The target is a YpoC-like domain-containing protein from Bacillaceae, and the sequence here may cover just one domain of it. The site is a largely helical surface where leucines lie among charged and polar side chains. The binder is an antibody Fv.

Target sequence: MSKPNSVEYQRYFAEWIQLKGHLVLSFKVKNDARNELMEQGINLLTVIIDNATGITPINFSDRITFIKQNKNNYTAFRQLDELFKEMKKKIAVMLILKK

Starting Fv: VH: EVQLVESGGGLVQPGGSLRLSCAASGFDILFFPMHWVRQAPGKGLEWVASIYTLDGKTYYADSVKGRFTISADTSKNTAYLQMNSLRAEDTAVYYCARGNFFGAFDYWGQGTLVTVSS VL: DIQMTQSPSSLSASVGDRVTITCRASQSYDIYLAWYQQKPGKAPKLLIYSASTLQSGVPSRFSGSRSGTDFTLTISSLQPEDFATYYCQQALDGPVTFGQGTKVEIK

The predicted pose of the binder on its target:
């Protein structure tokens, strides 16, 4: 699978921003959508990591396990958002170093 | 249980108008994109319109742009398709669908038939 | 505009057969491709999204893969309930578009 270019990564993170808006509201009002929205967020992060060969968040295995087991927990949502922020930073550095 | 129920289809003359409704249950449409997809008799699937209900952004196929309007009333948990200036080629079963954030349609209604004929 | 060319347009197969359906994109793009099953008189049902992610509740005999601009739906062992028409769908550039469909019939 060819690596995504800068535009494709920008689109992945734009999708996260849209999804995050729904997640913020769903946790605020304790709506049942939280579980399905968290699953979609986990899937999007997995796509990003699978396409960013050699780039993973620190302690990813333990962190993603907690998130998957606690999808209705606000702390798990916060941790998921931190994983997206880490990946965005690491990918931005990778794209700058790549001509 | 996620359910989508379309209504408002029927027989209409060319140039006429119809409003389709999509009543959602088992989820809150505020949190998911909503779409309309149509299928002419014996033909394949054609995307018509989308609405991202949280921010109100809408998108249309070129074949319907300027004639059709998608909207949503989150207080009634219902999406709508206003169809104006109808043509014979708009004859189809119209499906309402819920979207995921990967551009796919994960739940569909059973459809409502729109027939545009003199 | 990305056009999706789906092949074959129809095929005949027996229960237990491995069935492969291909959808080719007109240009290179990312993974926003979905597969649907539709039976006569019924609404489509989502099988796979993001090229290879199985929708919840879909049997594991369905799988999706990508090689360049070619996307493949595979049914590893065809069951009686799998005789249907299958559509691919993309949502990356411009309007959402569907392939023309592949009818899978009993041999």
């Amino acid at each position: 699978m060819s690596k995504p270019n800068s535009v494709e990564y920008q689109r992945y993170f734009a999708e996260w921003i849209q999804l995050k808006g729904h997640l913020v509201l769903s946790f605020k009002v304790k709506n049942d959508a939280r579980n399905e929205l968290m699953e979609q967020g986990i899937n999007l992060l997995t796509v990003i990591i699978d396409n960013a060969t050699g780039i993973t968040p620190i302690n990813f295995s333990d962190r993603i396990t907690f998130i998957k087991q606690n999808k209705n927990n606000y702390t798990a949502f916060r941790q998921l958002d931190e994983l997206f922020k880490e990946m965005k930073k690491k990918i931005a550095v990778m794209l700058i170093l790549k001509k | 249980e996620v359910q989508l129920v379309e209504s408002g289809g029927g027989l209409v003359q060319p140039g006429g108008s119809l409003r389709l409704s999509c009543a959602a249950s088992g989820f809150d449409i505020l949190f998911f994109p909503m779409h309309w997809v149509r299928q002419a008799p014996g033909k394949g699937l054609e995307w018509v319109a989308s609405i991202y209900t949280l921010d109100g952004k809408t998108y249309y196929a070129d074949s319907v742009k300027g004639r059709f309007t998608i909207s949503a009333d989150t207080s009634k948990n219902t999406a709508y398709l206003q169809m104006n200036s109808l043509r014979a080629e708009d004859t189809a079963v119209y499906y309402c669908a819920r979207g995921n954030f990967f551009g796919a349609f994960d739940y569909w209604g059973q459809g409502t038939l729109v027939t545009v004929s003199s | 505009d990305i056009q999706m060319t789906q092949s074959p347009s129809s095929l005949s197969a027996s229960v237990g057969d491995r069935v492969t359906i291909t959808c080719r994109a007109s240009q290179s793009y990312d993974i926003y491709l979905a597969w649907y099953q539709q039976k006569p008189g019924k609404a489509p049902k989502l099988l796979i999204y993001s090229a290879s992610t199985l929708q919840s509740g879909v049997p594991s005999r369905f799988s999706g893969s990508r090689s360049g601009t070619d996307f493949t739906l595979t049914i590893s062992s065809l069951q009686p309930e799998d005789f249907a028409t299958y559509y691919c769908q993309q949502a990356l550039d411009g309007p959402v578009t569907f392939g023309q469909g592949t009818k899978v019939e009993i041999k």

All structures and binding effects here are computed predictions, however plausible, and none has been measured. Numbering runs sequentially along each chain, and antibody residues are marked heavy or light. Each variant is compared with the parent sequence, the best design so far.

For heavy F32Y/L54R with light L92Q, predicted binding deteriorates sharply. In the parent sequence, heavy F32 rests on target A33, E36 and L37, heavy L54 on target G21 and H22, and light L92 on target R11. All three substitutions add polarity to packing surfaces, a possible cause, but the variant cannot be placed reliably on the target.

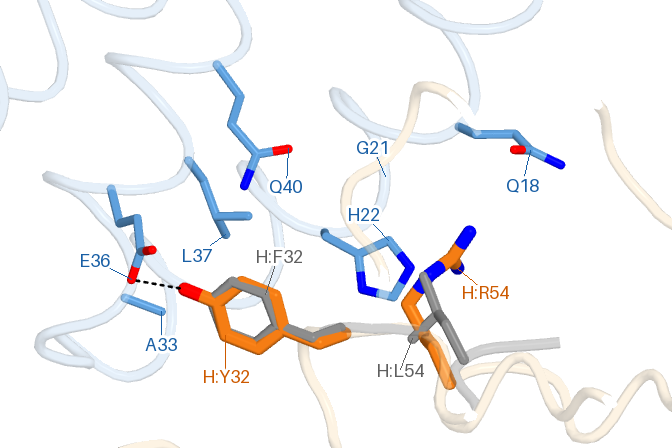
Heavy F32Y/L54R near target G21, H22, A33, E36 and L37, with old side chains in gray, new ones in orange and target residues in blue. Dashes in these pictures mark polar contacts in a single prediction; the description keeps to bonds found in a majority of the models.

For heavy F32V/F101I/F102A, modelled affinity falls far below that of the parent sequence. The original CDR-H3 phenylalanines cover much of the site: heavy F101 lies against target L19, H22 and L37, and heavy F102 against target N43 and L44. No dependable complex emerges, which suggests that smaller hydrophobic side chains cannot stand in for all three rings at once.

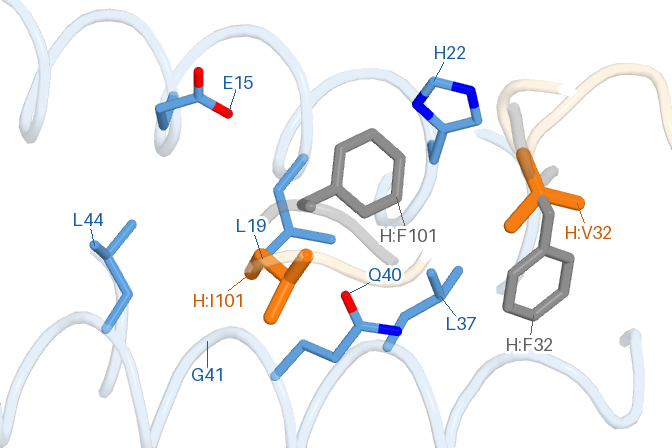
Heavy F101I/F32V, laid onto the parent's pose, near target L19, H22, L37 and Q40.

Heavy F101Y with light Y32K/L92E is predicted to hurt binding badly. Light Y32 normally packs against target R11, Y12 and E15. The new charges might look complementary to target E15 and R11, but they replace packing side chains, while heavy Y101 brings a hydroxyl toward leucines. Without a trustworthy structure, these effects cannot be separated.

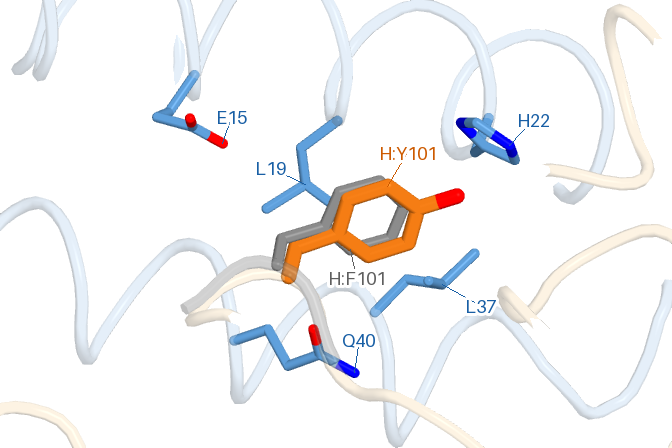
Heavy F101Y among target E15, L19, H22, L37 and Q40.

For heavy F102Y with light D30Y/I31M, binding is expected to deteriorate. In the parent sequence, light D30 only grazes target E8 and R11, and light I31 only grazes target Y12 and V47. Larger or longer side chains there, plus a hydroxyl on the ring facing target N43 and L44, leave the binding mode uncertain and the cause unresolved.

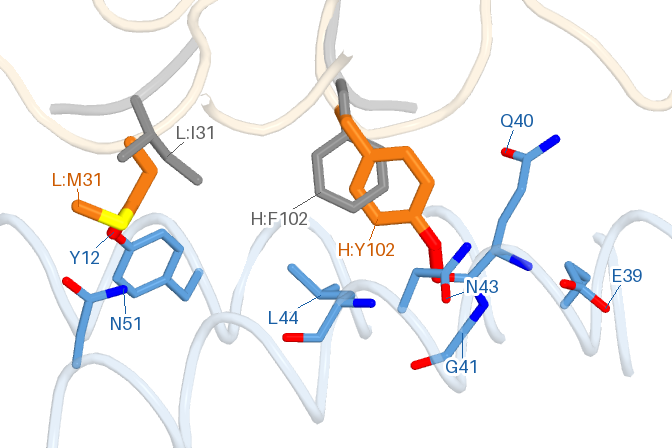
Heavy F102Y and light I31M near target Y12, Q40, N43 and L44.

For light D30G/L92W, predicted affinity rises greatly. The backbone of light G30 now hydrogen-bonds to target E8, and the backbones of light W92 and A91 bond to target R11, where the leucine offered packing. Heavy F102 also gains contact with target Q40. Removing an aspartate near a glutamate may ease repulsion and let the loop approach, though neither substitution is tested alone. This variant becomes the parent sequence.

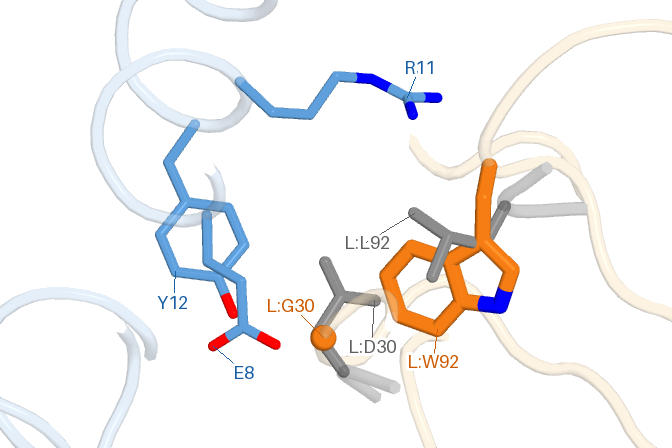
Light D30G/L92W beside target E8, R11 and Y12.

Heavy L30I/F101K with light G30M severely hurts computed binding, and no reliable complex is found. Lysine puts a charge where heavy F101 meets target L19 and L37, which is probably costly. The other substitutions could also disturb the packing of heavy L30 on target L25 and the new backbone bond to target E8.

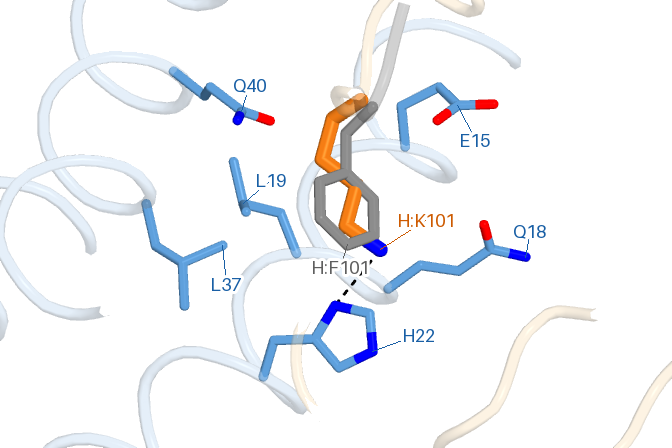
Heavy F101K among target Q18, L19, H22, L37 and Q40.

For heavy R98F with light G30H, modelled binding deteriorates greatly. Heavy R98 forms a salt bridge with target E36, whereas phenylalanine finds no lasting contact. Light H30 merely brushes target E8, without the backbone hydrogen bond that glycine makes. Two polar links to glutamates disappear together, and either loss could matter.

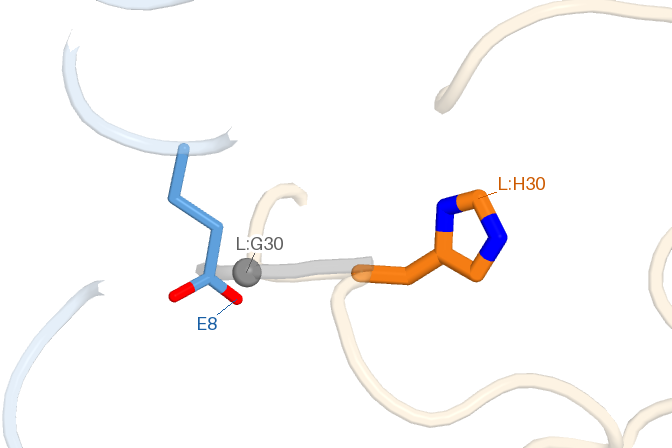
Light G30H beside target E8, with the parent laid onto the variant's pose.

For heavy L54D/N100T with light A91G, expected affinity falls steeply. In the parent sequence, heavy L54 leans on target H22, heavy N100 skims target Q40, and the light A91 backbone bonds to target R11. Aspartate may spoil the packing and glycine may loosen CDR-L3, but the variant's placement is too uncertain to tell.

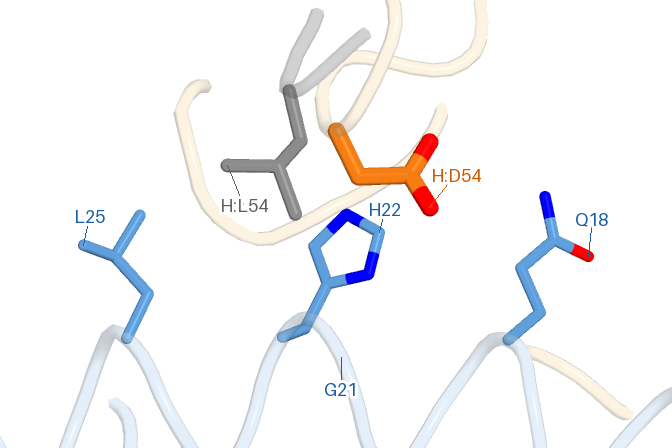
Heavy L54D near target Q18, G21, H22 and L25.

Light I31W, on its own, is predicted to hurt binding. Isoleucine sits against target Y12 and V47, and tryptophan keeps both while also reaching target P4 and N51. The contacts alone do not explain the loss. Perhaps the large ring strains the fit of CDR-L1; in any case, touching more residues does not guarantee a better design.

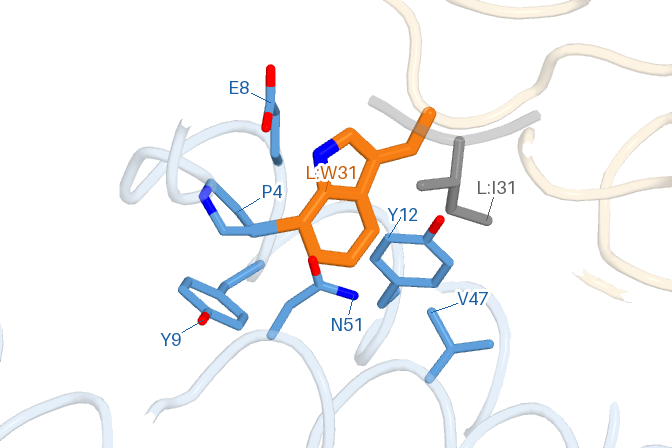
Light I31W near target P4, Y12, V47 and N51.

For heavy D106N, predicted binding improves. The CDR-H3 aspartate has no stable contact with the target, while asparagine lightly touches target E36, the salt-bridge partner of heavy R98. The two side chains are nearly the same size, so the likely benefit is removing a negative charge near that glutamate and offering a hydrogen-bond donor instead. The substitution joins the parent sequence.

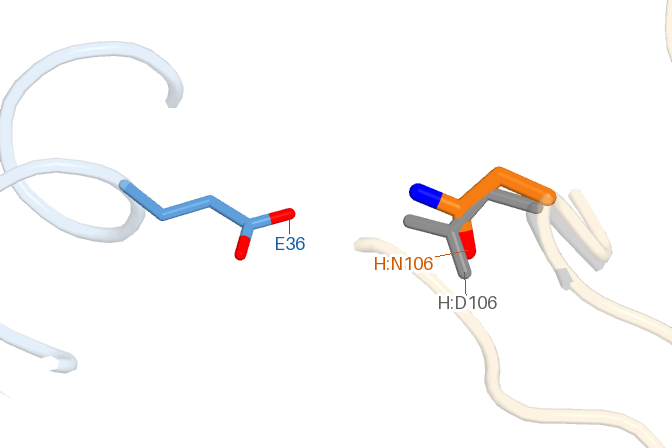
Heavy D106N beside target E36.

For heavy F31Y with light Y32G, computed affinity falls a long way. Heavy F31 nestles among target L25, S26, N31, A33 and L37, where an added hydroxyl may fit poorly. Glycine, meanwhile, removes the light-chain ring that covers target R11 and Y12. The variant has no well-defined binding mode to show which matters more.

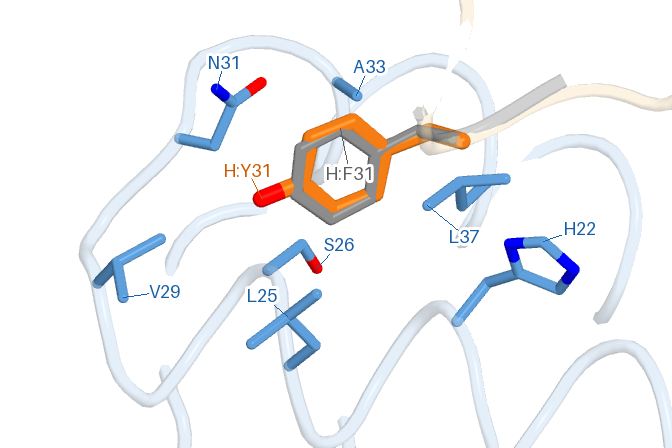
Heavy F31Y among target L25, S26, N31, A33 and L37.

Heavy Y52S with light Y32G does major harm to modelled binding. Heavy Y52 packs against target Q18, and light Y32 against target R11 and Y12, but neither small replacement keeps a steady hold on the target. Lost aromatic surface on both chains is the natural explanation.

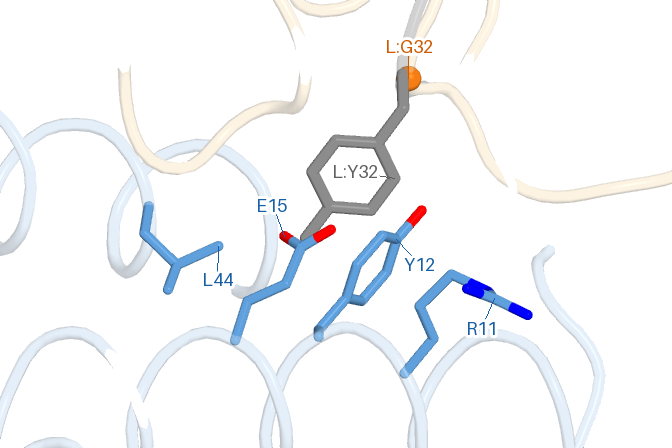
Light Y32G near target R11, Y12, E15 and L44.

For heavy F101Y with light Y32F/D93F, binding is expected to deteriorate sharply. Heavy Y101 gains a hydrogen bond to target H22 but loses phenylalanine's contact with target L37. Light F32 still covers target R11 and Y12 and adds E15, while light F93 hardly reaches target R11, like the aspartate before it. Elsewhere, the light G30 bond to target E8, absent from the current parent, returns, but heavy F102 slips off target Q40 and light I31 off target V47. The hydrogen bonds apparently do not repay the lost packing.

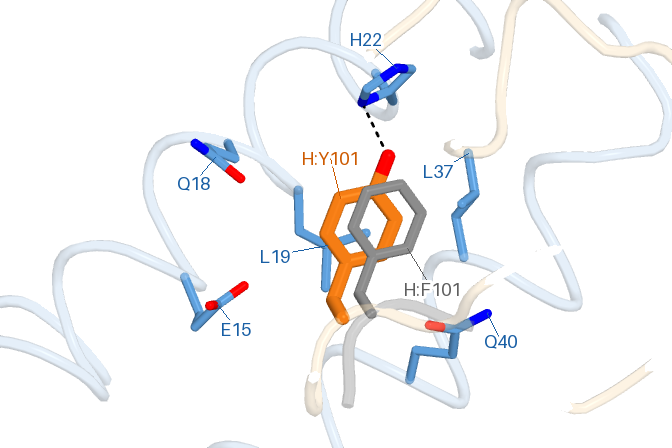
Heavy F101Y among target Q18, L19, H22, L37 and Q40.

For heavy Y52S/L54G, predicted affinity falls. Trimming these CDR-H2 side chains removes their packing on target Q18 and leaves only a glancing contact with target H22. Light G30 again recovers its bond to target E8, but that seems too little to compensate.

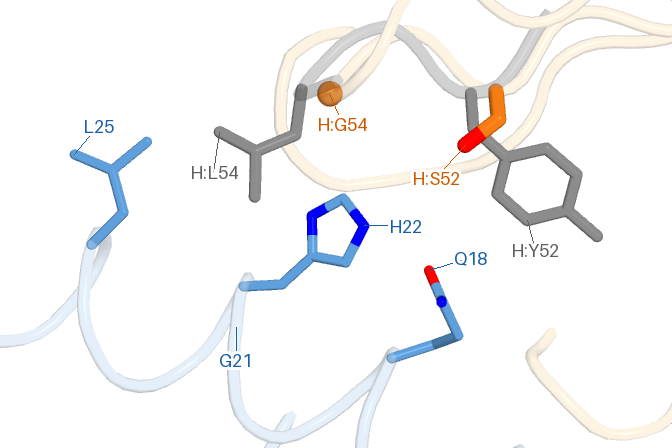
Heavy Y52S/L54G near target Q18, G21, H22 and L25.

Heavy F31Y/F101Y greatly hurts computed binding. Only two hydroxyls are added, yet the antibody no longer settles convincingly on the target. Both original rings touch target L37, with heavy F31 also on target L25 and heavy F101 on target L19. This leucine-rich patch may have little room for polar ring tips, although neither substitution is tested by itself.

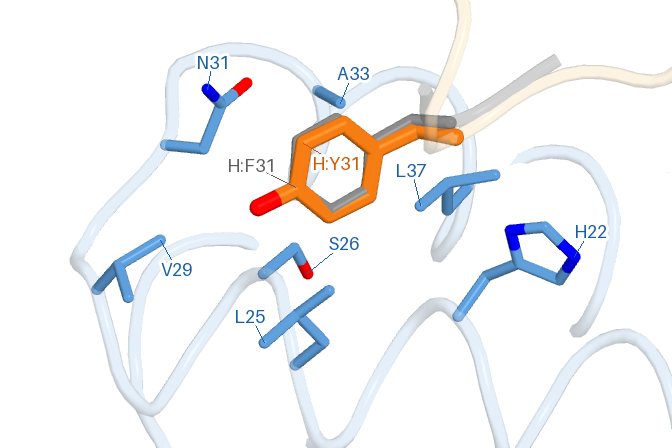
Heavy F31Y near target H22, L25, V29, A33 and L37.

For heavy A104S with light I31A/L33F, modelled binding improves. Light A31 keeps isoleucine's contacts with target Y12 and V47 and adds a backbone hydrogen bond to that tyrosine. A smaller side chain may let CDR-L1 sit closer, which would fit the setback with tryptophan. Heavy position 104 and light position 33 make no persistent target contact before or after, but could help indirectly by shaping their loops. All three substitutions are kept.

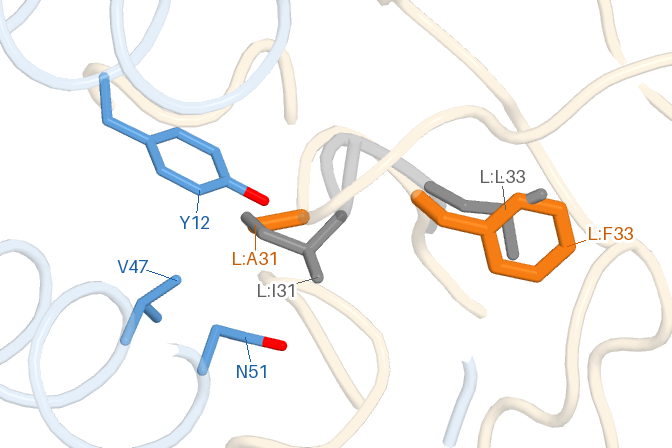
Light I31A/L33F with target Y12, V47 and N51.

That variant is the best overall, and it is predicted to bind far better than the starting Fv, with a confidently modelled interface. It carries heavy A104S/D106N and light D30G/I31A/L33F/L92W.

Final Fv: VH: EVQLVESGGGLVQPGGSLRLSCAASGFDILFFPMHWVRQAPGKGLEWVASIYTLDGKTYYADSVKGRFTISADTSKNTAYLQMNSLRAEDTAVYYCARGNFFGSFNYWGQGTLVTVSS VL: DIQMTQSPSSLSASVGDRVTITCRASQSYGAYFAWYQQKPGKAPKLLIYSASTLQSGVPSRFSGSRSGTDFTLTISSLQPEDFATYYCQQAWDGPVTFGQGTKVEIK

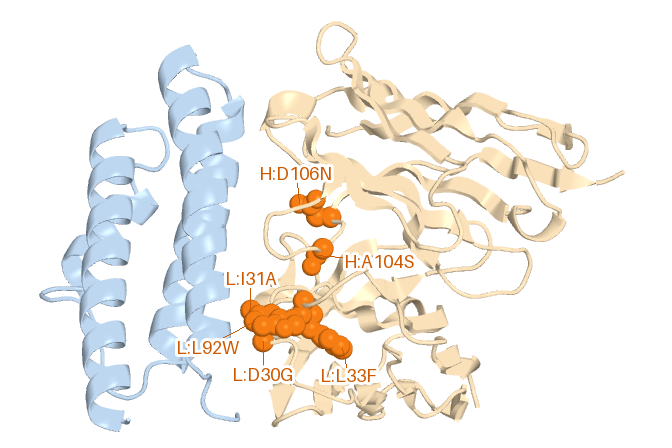
The final complex, with the target in pale blue, the antibody in pale orange and side chains that differ from the start as orange spheres.

What the predictions favor is an intact hydrophobic core on the heavy chain. Heavy F31, F32 and F101 gather around target L37, heavy F102 covers target Q40, N43 and L44, and heavy L30 and L54 rest on target L25 and H22, respectively. Beside this core, the target's glutamates suit positive or neutral partners. In the final model, target E36 takes a salt bridge from heavy R98 and a hydrogen bond from heavy N106, while target E8 pairs with light R66 in the framework.

On the light chain, the predictions favor small residues at positions 30 and 31, with aromatics nearby: light Y32 on target R11 and Y12, light W92 on target V7, E8 and R11, and light Y49 hydrogen-bonded to target N43. They disfavor tryptophan at light position 31 and aspartate near target E36, and perhaps near target E8 too. Judging from combined substitutions, they also argue against shrinking the contacting aromatics or putting hydroxyls and charges into the phenylalanine core.